Client: The target is Protein S100, from Amniota.

Target sequence: MSHPTETERCIESLIAVFQRYAGRNRKNNTLSKTEFLAFMNTELAAFTKNQKDPGVLDRMMKKLDLNCDGQLDFQEFLNLIGGLAVACHESFLSAPQKHI

Starting antibody Fv, numbered sequentially along each chain: VH: QVQLQQSDAELVKPGASVKISCKASGYTFTNYATHWAKQKPEQGLEWIGYIWVGRDTIKYNEKFKGKATLTADKSSSTAYMQLNSLTSEDSAVYFCKRGAGNHWGQGTTLTVSS VL: DIQMTQSPASLSVSVGETVTITCRASENIDEGLAWYQQKQGKSPQLLVYAADLLEDGVPSRFSGSGSGTQYSLKINSLQSEDFGSYYCQHSYGGTRTFGGGTRLEIK

Backbone model:
Amino acid sequence: MSHPTETERCIESLIAVFQRYAGRNRKNNTLSKTEFLAFMNTELAAFTKNQKDPGVLDRMMKKLDLNCDGQLDFQEFLNLIGGLAVACHESFLSAPQKHI
Amino acid sequence: QVQLQQSDAELVKPGASVKISCKASGYTFTNYATHWAKQKPEQGLEWIGYIWVGRDTIKYNEKFKGKATLTADKSSSTAYMQLNSLTSEDSAVYFCKRGAGNHWGQGTTLTVSS
Amino acid sequence: DIQMTQSPASLSVSVGETVTITCRASENIDEGLAWYQQKQGKSPQLLVYAADLLEDGVPSRFSGSGSGTQYSLKINSLQSEDFGSYYCQHSYGGTRTFGGGTRLEIK
């Protein structure tokens, strides 16, 4: 009867967040464009507000949506999270300015 | 450069089968679905289905179940569409398309001649 | 199956005019809609996906809009190279259906 590790908790949290926002397309368990934007503006609001480019969310959607259907599956969602994690890590290593 | 190169035009007899290829280059083939569409002369487009090797997923338009079979060869980065029991209604140009972006094959003309 | 009703079937307009093409889905497709342009004898070309996201390299005179069951493609200040056929396609629910198409002719 072990408690989940910290990494396991992070994974469980990512699954839970995805499922919370992927409410309208239950059969495919995917995020619509509208749900993706809601996720970004709510869960990553601080990161989103730090972007200078008003089109950044649209370009992120274009890059992430590998089947061009206006939906993101869980794997595509994780690609987003991985990309953001890498960007935050690189910013931490390369400059004194604090981000995320 | 992302490219999709389709096989040459085919002239076949009714009742036969044909296999059209779509060779991908310039990207990681398994990361994207490959879609197929049909266009009869001077007519609109019909979606046939897609195959996505990296997601182990194949989807068909119900109209084409039993008519079309989608396969792929990961080692050659090539998607295939087999059309069975050909009739004159199958005479068309067939396109492949990568699931993301504006990347189409050049089209393969199939003529089914009785 | 989700049916796509595209209108008009054909349209004759002059260079410089503004054109709107519409698609209606038989049920909510949640902005899972793309627009394609096709020139005679060529492969289709993606203009817009996810209802309003313009594909790279597409001129800004093209724009998509809509939600739910009603969607539009707008072409401002029509150019001679815009002649051809236009198709919408839904992508909701993991399948795709094209609209019937619109032939755009230069008057």

Consultant: All structures and binding outcomes here come from computation, not measurement.

Client: Can you tell me whether light-chain Y49F improves or worsens binding?

Consultant: It is predicted to improve it. This framework tyrosine rests against the target's Lys62, Asp65 and Cys68, and phenylalanine does the same without the hydroxyl. The contacts don't explain the gain, especially as heavy-chain Gly99 loses a backbone hydrogen bond to target Cys68. Phe49 is carried forward.

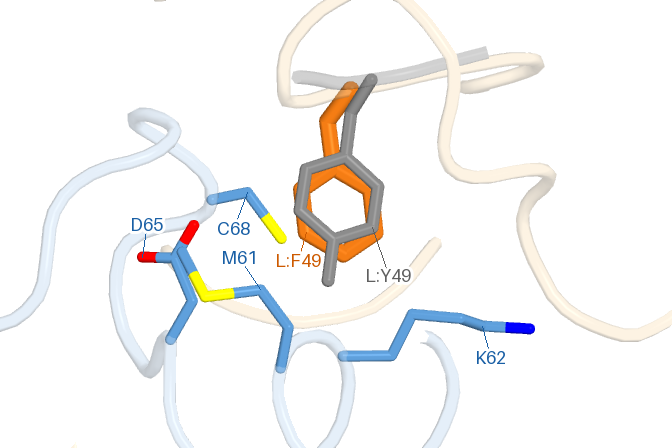
Light-chain Y49F beside target Met61, Lys62, Asp65 and Cys68, with the old side chain gray, the new one orange and target residues blue. Throughout, dashed lines are the polar contacts of just the one model drawn; some don't hold up in repeat predictions, and the text doesn't count them.

Client: How would light-chain Y92D change the interaction?

Consultant: It is expected to weaken it greatly. Tyr92, in CDR-L3, only grazes the target's Asn25, yet with aspartate there the complex cannot be modelled with confidence. A small charged group may be a poor substitute for a broad ring, though so light a contact hardly explains the drop. Tyr92 stays.

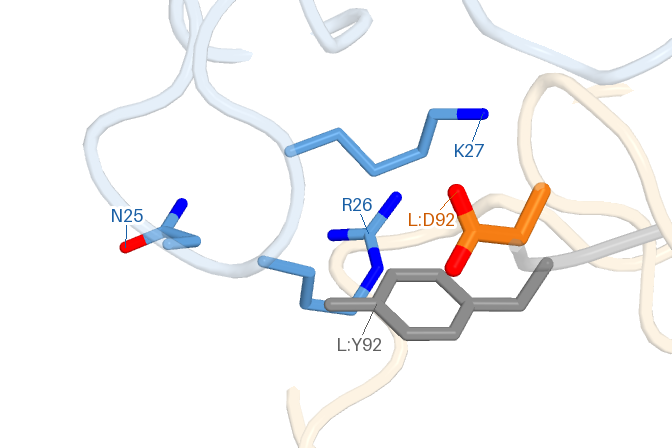
Light-chain Y92D with target Asn25, Arg26 and Lys27.

Client: With heavy-chain A100R/light-chain Y92W, does the antibody hold onto the target as well as before?

Consultant: Yes, and the prediction is even better. In CDR-H3, Ala100 lies against the target's Leu66 and shares a backbone hydrogen bond with it. Arginine keeps both and reaches target Lys63, packing against it and hydrogen bonding to its backbone. In the light chain, Trp92 leans on target Arg26, where tyrosine only brushed Asn25. Both larger side chains add contact, so neither can take the credit alone. Both join the running best.

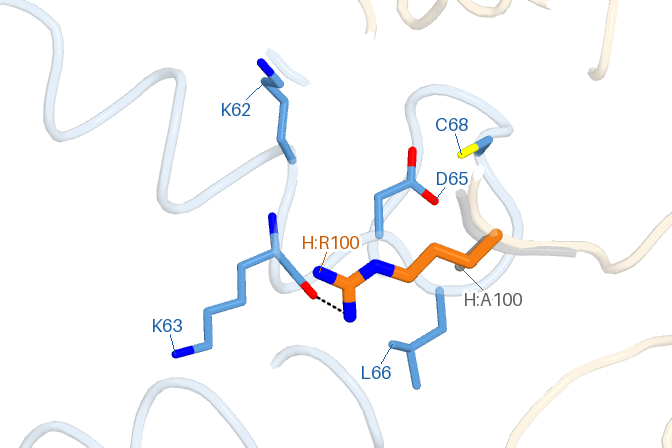
Heavy-chain A100R with target Lys62, Lys63, Asp65, Leu66 and Cys68.

Client: Give me a call on light-chain F49L: keep, cut, or indifferent?

Consultant: Cut; predicted binding worsens. Leucine still meets the target's Lys62 but loses Asp65 and Cys68, and new packing between light-chain Ala50 and target Lys33 does not compensate. Being hydrophobic seems insufficient here, as the flat ring spans a patch that leucine only partly covers.

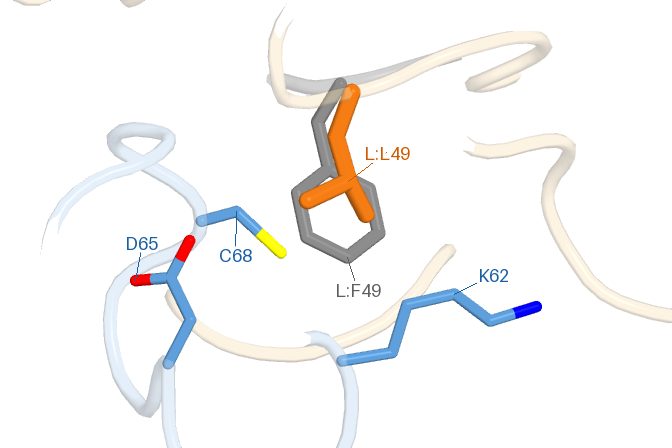
Light-chain F49L with target Lys62, Asp65 and Cys68.

Client: Is the light-chain R96W variant a poorer binder than the running best?

Consultant: Yes, far poorer by prediction. Arg96, in CDR-L3, donates a hydrogen bond to the backbone of the target's Asn67, in a loop that also carries Asp65 and Asp69. A long, positive donor plausibly suits that acidic stretch, whereas tryptophan is rigid, bulky and uncharged. The variant has no reliable binding arrangement, so Arg96 remains.

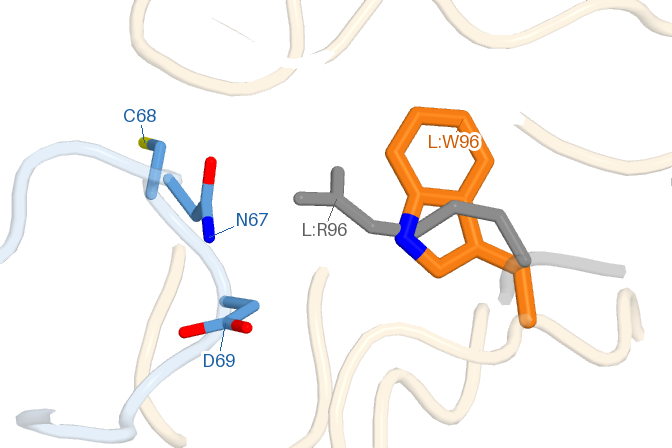
Light-chain R96W with target Asn67, Cys68 and Asp69.

Client: After heavy-chain A33S, how well does this antibody bind?

Consultant: About as well as before, according to the model. Ala33, in CDR-H1, hardly meets the target's Asn67, while serine hydrogen bonds to it. Light-chain Trp92 also gains contact with target Ser32. A new hydrogen bond may merely replace one that both partners could make with water, which would explain the flat result. The mutation is not kept.

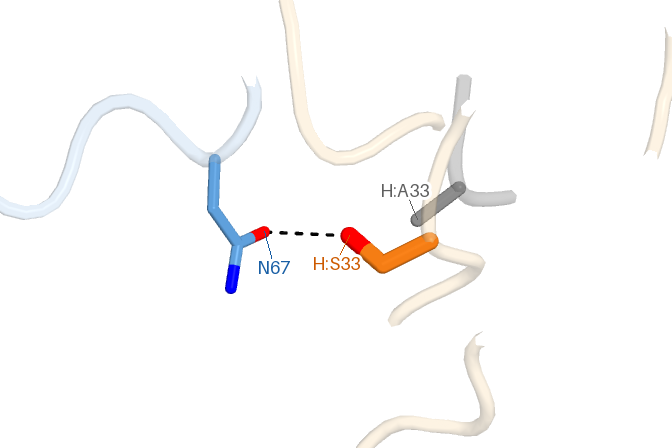
Heavy-chain A33S with target Asn67.

Client: Does light-chain L53N improve or worsen binding?

Consultant: It worsens predicted binding considerably. Leu53, in CDR-L2, sits against the target's helical residues Lys33, Asp58, Met61 and Lys62. Asparagine retains only Lys62, and light-chain Phe49 loses target Asp65. Light-chain Asp30, Glu31 and Trp92 pick up contacts, but not enough to offset this. Methionine and the carbon stems of lysines offer a greasy surface, which probably wants a nonpolar partner. Leu53 stays.

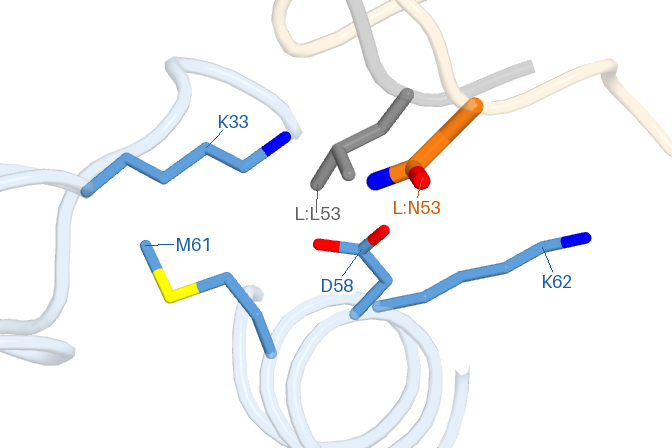
Light-chain L53N with target Lys33, Asp58, Met61 and Lys62.

Client: What would heavy-chain W52E do to the interaction?

Consultant: It would weaken it sharply, the prediction says. Trp52, in CDR-H2, covers the target's Leu66 and Asn67, and with glutamate no dependable complex emerges. The likely costs are losing a broad hydrophobic face over the leucine and bringing negative charge near target Glu76. Trp52 is retained.

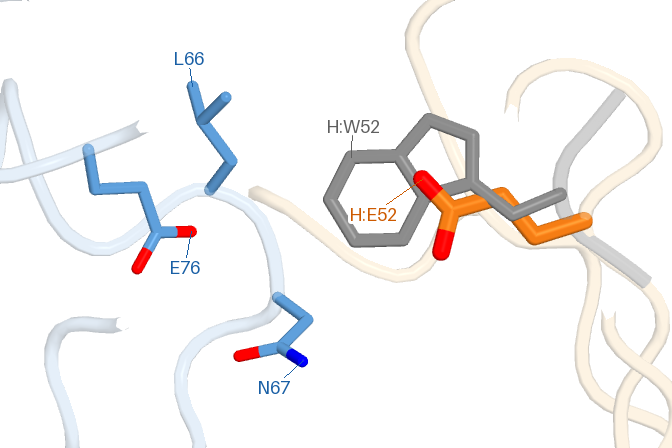
Heavy-chain W52E with target Leu66, Asn67 and Glu76.

Client: Does the light-chain L53W variant still hold on as well as before?

Consultant: Yes, and it is modelled as holding better. Tryptophan keeps leucine's contacts with the target's Lys33, Asp58, Met61 and Lys62 and extends to Asp65. The larger ring plausibly fills this surface more completely.

Other contacts shift too. Heavy-chain Arg100 leaves target Lys63 and hydrogen bonds to the Asp65 backbone, and heavy-chain Arg55 gains packing with target Asp73. Light-chain Glu31 now lies against target Lys33, while light-chain Trp92 loses target Arg26. This variant becomes the running best.

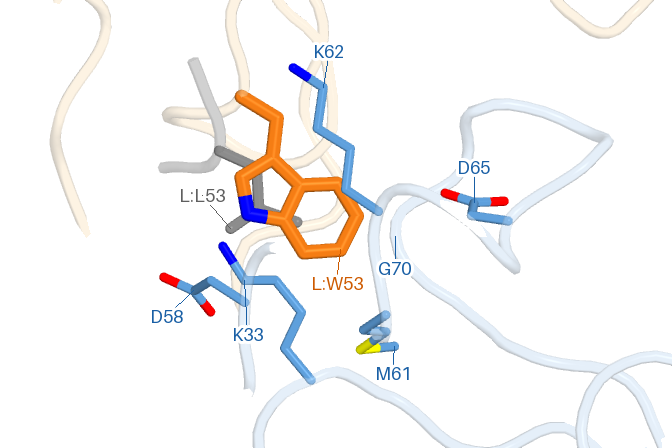
Light-chain L53W with target Lys33, Asp58, Met61, Lys62, Asp65 and Gly70.

Client: What is your call on light-chain W53V/R96Q: keep, cut, or indifferent?

Consultant: Cut; predicted binding falls steeply, and the antibody cannot be placed with confidence. Valine is probably too short to cover the target surface around Met61 as Trp53 does. Glutamine lacks the charge and reach of Arg96, which bonds to the target's Asn67 backbone. Either mutation or both could be responsible.

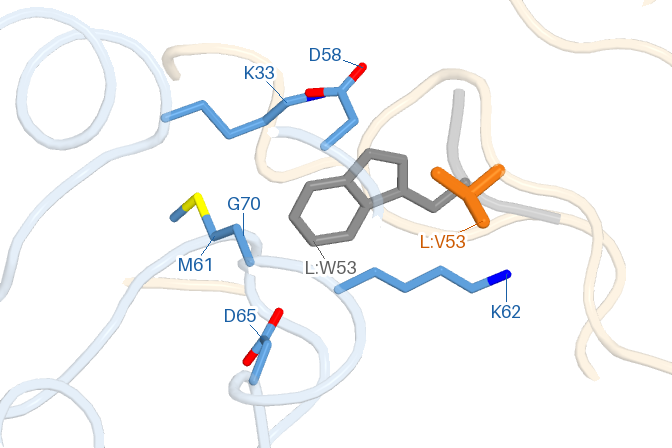
Light-chain W53V, laid onto the earlier design's pose, with target Lys33, Asp58, Met61, Lys62, Asp65 and Gly70.

Client: Is light-chain L54R a poorer binder than the running best?

Consultant: No, the two are predicted to be about equivalent. This CDR-L2 position hydrogen bonds to the target's Lys62 through its own backbone, and arginine does so just as leucine does. Neither side chain engages the target, which probably explains why such different chemistry matters so little. Leu54 stays.

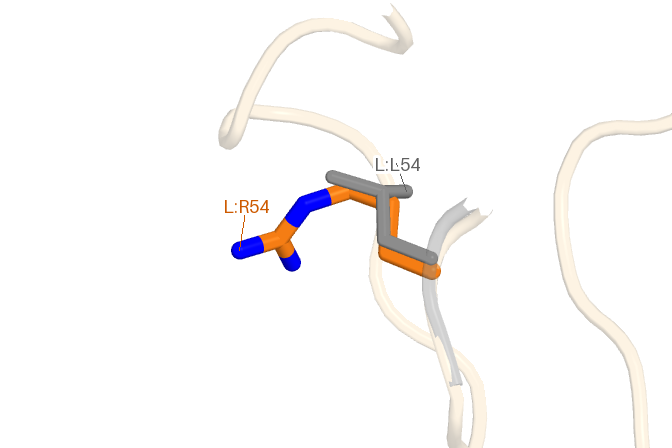
Light-chain L54R, with no target residue near enough to be drawn.

Client: After light-chain F49H, how well does the antibody bind?

Consultant: Less well than before, in the model. Phe49 now touches the target's Lys62 and Cys68, and histidine keeps only Cys68. Elsewhere, heavy-chain Arg100 regains its bond to the target's Lys63 backbone and light-chain Asp30 packs against target Ser32, while heavy-chain Arg55 loses packing with target Asp73. Light-chain Asp52 also escapes a like-charge approach to target Asp58. Taken with tyrosine and leucine, the result suggests that position 49 prefers a full-sized nonpolar ring, so Phe49 remains.

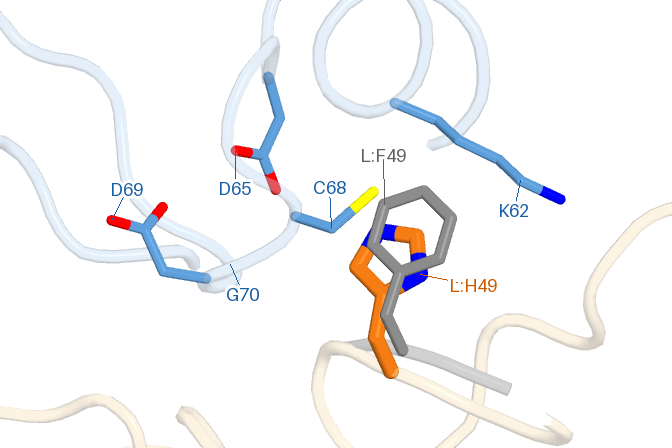
Light-chain F49H with target Lys62, Asp65, Cys68, Asp69 and Gly70.

Client: Can you tell me whether light-chain R96K helps or hurts binding?

Consultant: It is predicted to hurt. Lysine keeps the positive charge but only skims the target's Asn67 and Cys68, losing arginine's hydrogen bond to the Asn67 backbone. Light-chain Ser91 also loses its bond to the target's Asp69 backbone. The drop is milder than with tryptophan, so charge may help, but the reach and geometry of arginine's guanidinium group seem to matter as well. Arg96 stays.

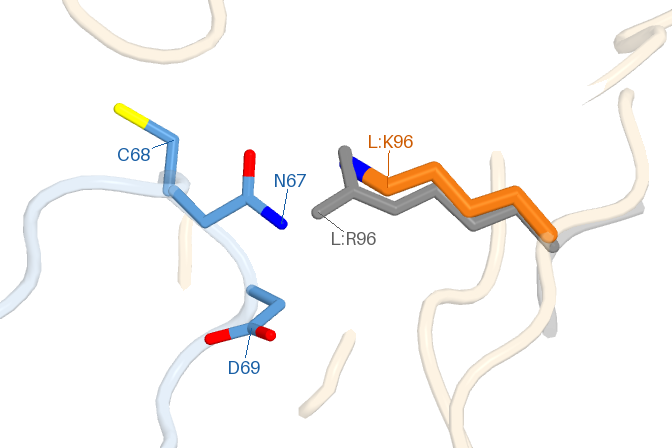
Light-chain R96K with target Asn67, Cys68 and Asp69.

Client: How would heavy-chain Y50T change the interaction?

Consultant: It is expected to weaken it substantially. Tyr50, in CDR-H2, makes only glancing contact with the target's Asn67, and threonine makes no consistent contact at all. Heavy-chain Arg55 also loses packing with target Asp73. These small changes don't account for so large a drop. The ring may brace neighboring antibody residues, though that is conjecture. Tyr50 is kept.

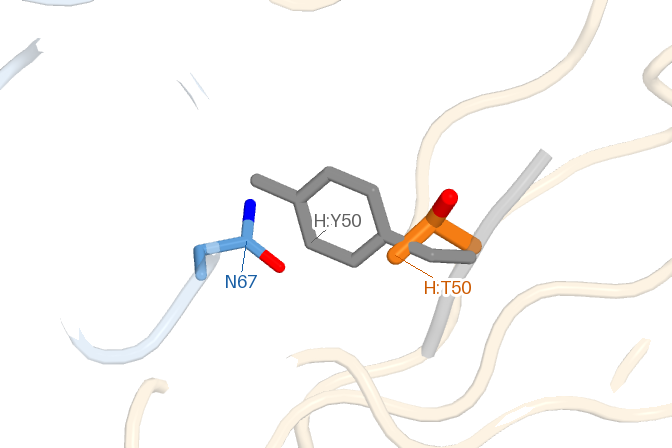
Heavy-chain Y50T with target Asn67.

Client: Does the heavy-chain R100I variant hold onto the target as well as before?

Consultant: No, its predicted hold is far weaker, with no trustworthy placement on the target. Arg100 now hydrogen bonds to the backbone of target Lys62 and Asp65 and lies along Leu66 and Cys68. Isoleucine's side chain cannot make those bonds. Since the earlier alanine lacks them too yet supports a modelled complex, isoleucine's branching near the backbone may also crowd the site. Arg100 remains.

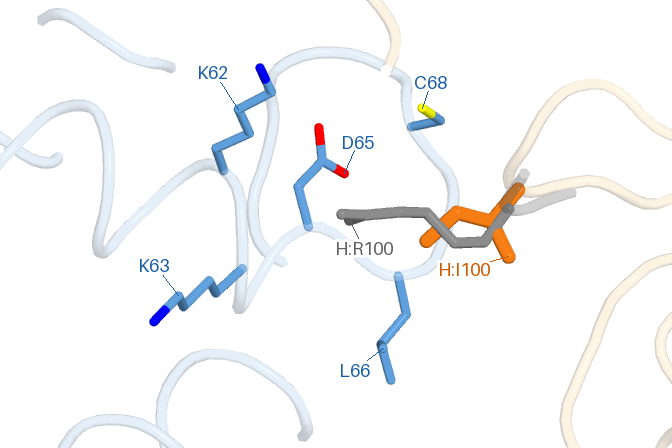
Heavy-chain R100I with target Lys62, Lys63, Asp65, Leu66 and Cys68.

Client: And heavy-chain Y32F: keep, cut, or indifferent?

Consultant: Indifferent; predicted binding is essentially flat. In the running best, this CDR-H1 tyrosine just brushes the target's Leu66, and phenylalanine settles more closely against it. The hydroxyl appears dispensable, but the closer contact brings no clear benefit, so Tyr32 stays.

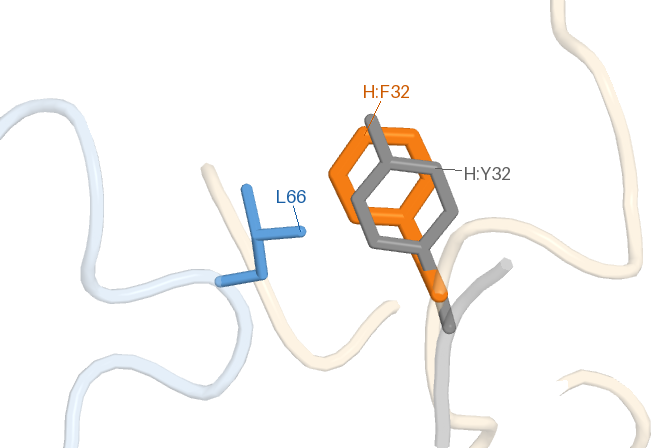
Heavy-chain Y32F with target Leu66.

Client: Which design comes out best overall?

Consultant: The one with heavy-chain A100R and light-chain Y49F/L53W/Y92W. It is predicted to bind far better than the starting antibody, although its modelled interface is only moderately confident.

Final sequence: VH: QVQLQQSDAELVKPGASVKISCKASGYTFTNYATHWAKQKPEQGLEWIGYIWVGRDTIKYNEKFKGKATLTADKSSSTAYMQLNSLTSEDSAVYFCKRGRGNHWGQGTTLTVSS VL: DIQMTQSPASLSVSVGETVTITCRASENIDEGLAWYQQKQGKSPQLLVFAADWLEDGVPSRFSGSGSGTQYSLKINSLQSEDFGSYYCQHSWGGTRTFGGGTRLEIK

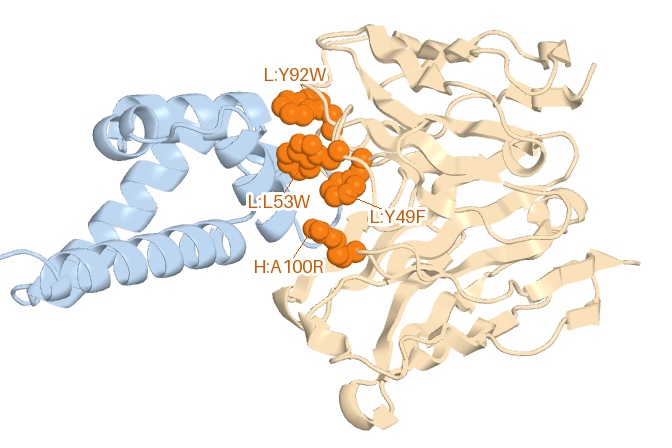
The whole final complex, with the target pale blue, the antibody pale orange and side chains that differ from the start as orange spheres.

Client: So what does this target want from a binder?

Consultant: The predictions favor large nonpolar rings on its packing surfaces. Light-chain Trp53 covers the helical patch around target Met61, light-chain Phe49 spans target Lys62 and Cys68, and heavy-chain Trp52 covers target Leu66 and Asn67. Light-chain Trp92 ends up against target Arg24, Asn25, Ser32 and Gln71, though its own contribution is never isolated.

Along the acidic loop, they favor arginines that reach the target's backbone: light-chain Arg96 to Asn67, and heavy-chain Arg100 to Lys62 and Asp65. Complementary charges, none of them varied here, complete the modelled interface. Heavy-chain Arg55 pairs with target Asp73 and Glu76, light-chain Glu31 and Asp52 with target Lys33, and light-chain Asp30 with target Arg24.

The tested swaps at heavy-chain 32 and 33 and light-chain 54 make little predicted difference. The predictions argue against smaller or more polar side chains at light-chain 49 and 53, acids at heavy-chain 52 or light-chain 92, isoleucine at heavy-chain 100, and replacing light-chain Arg96 even with lysine. They also favor keeping the ring of heavy-chain Tyr50, however little it touches the target.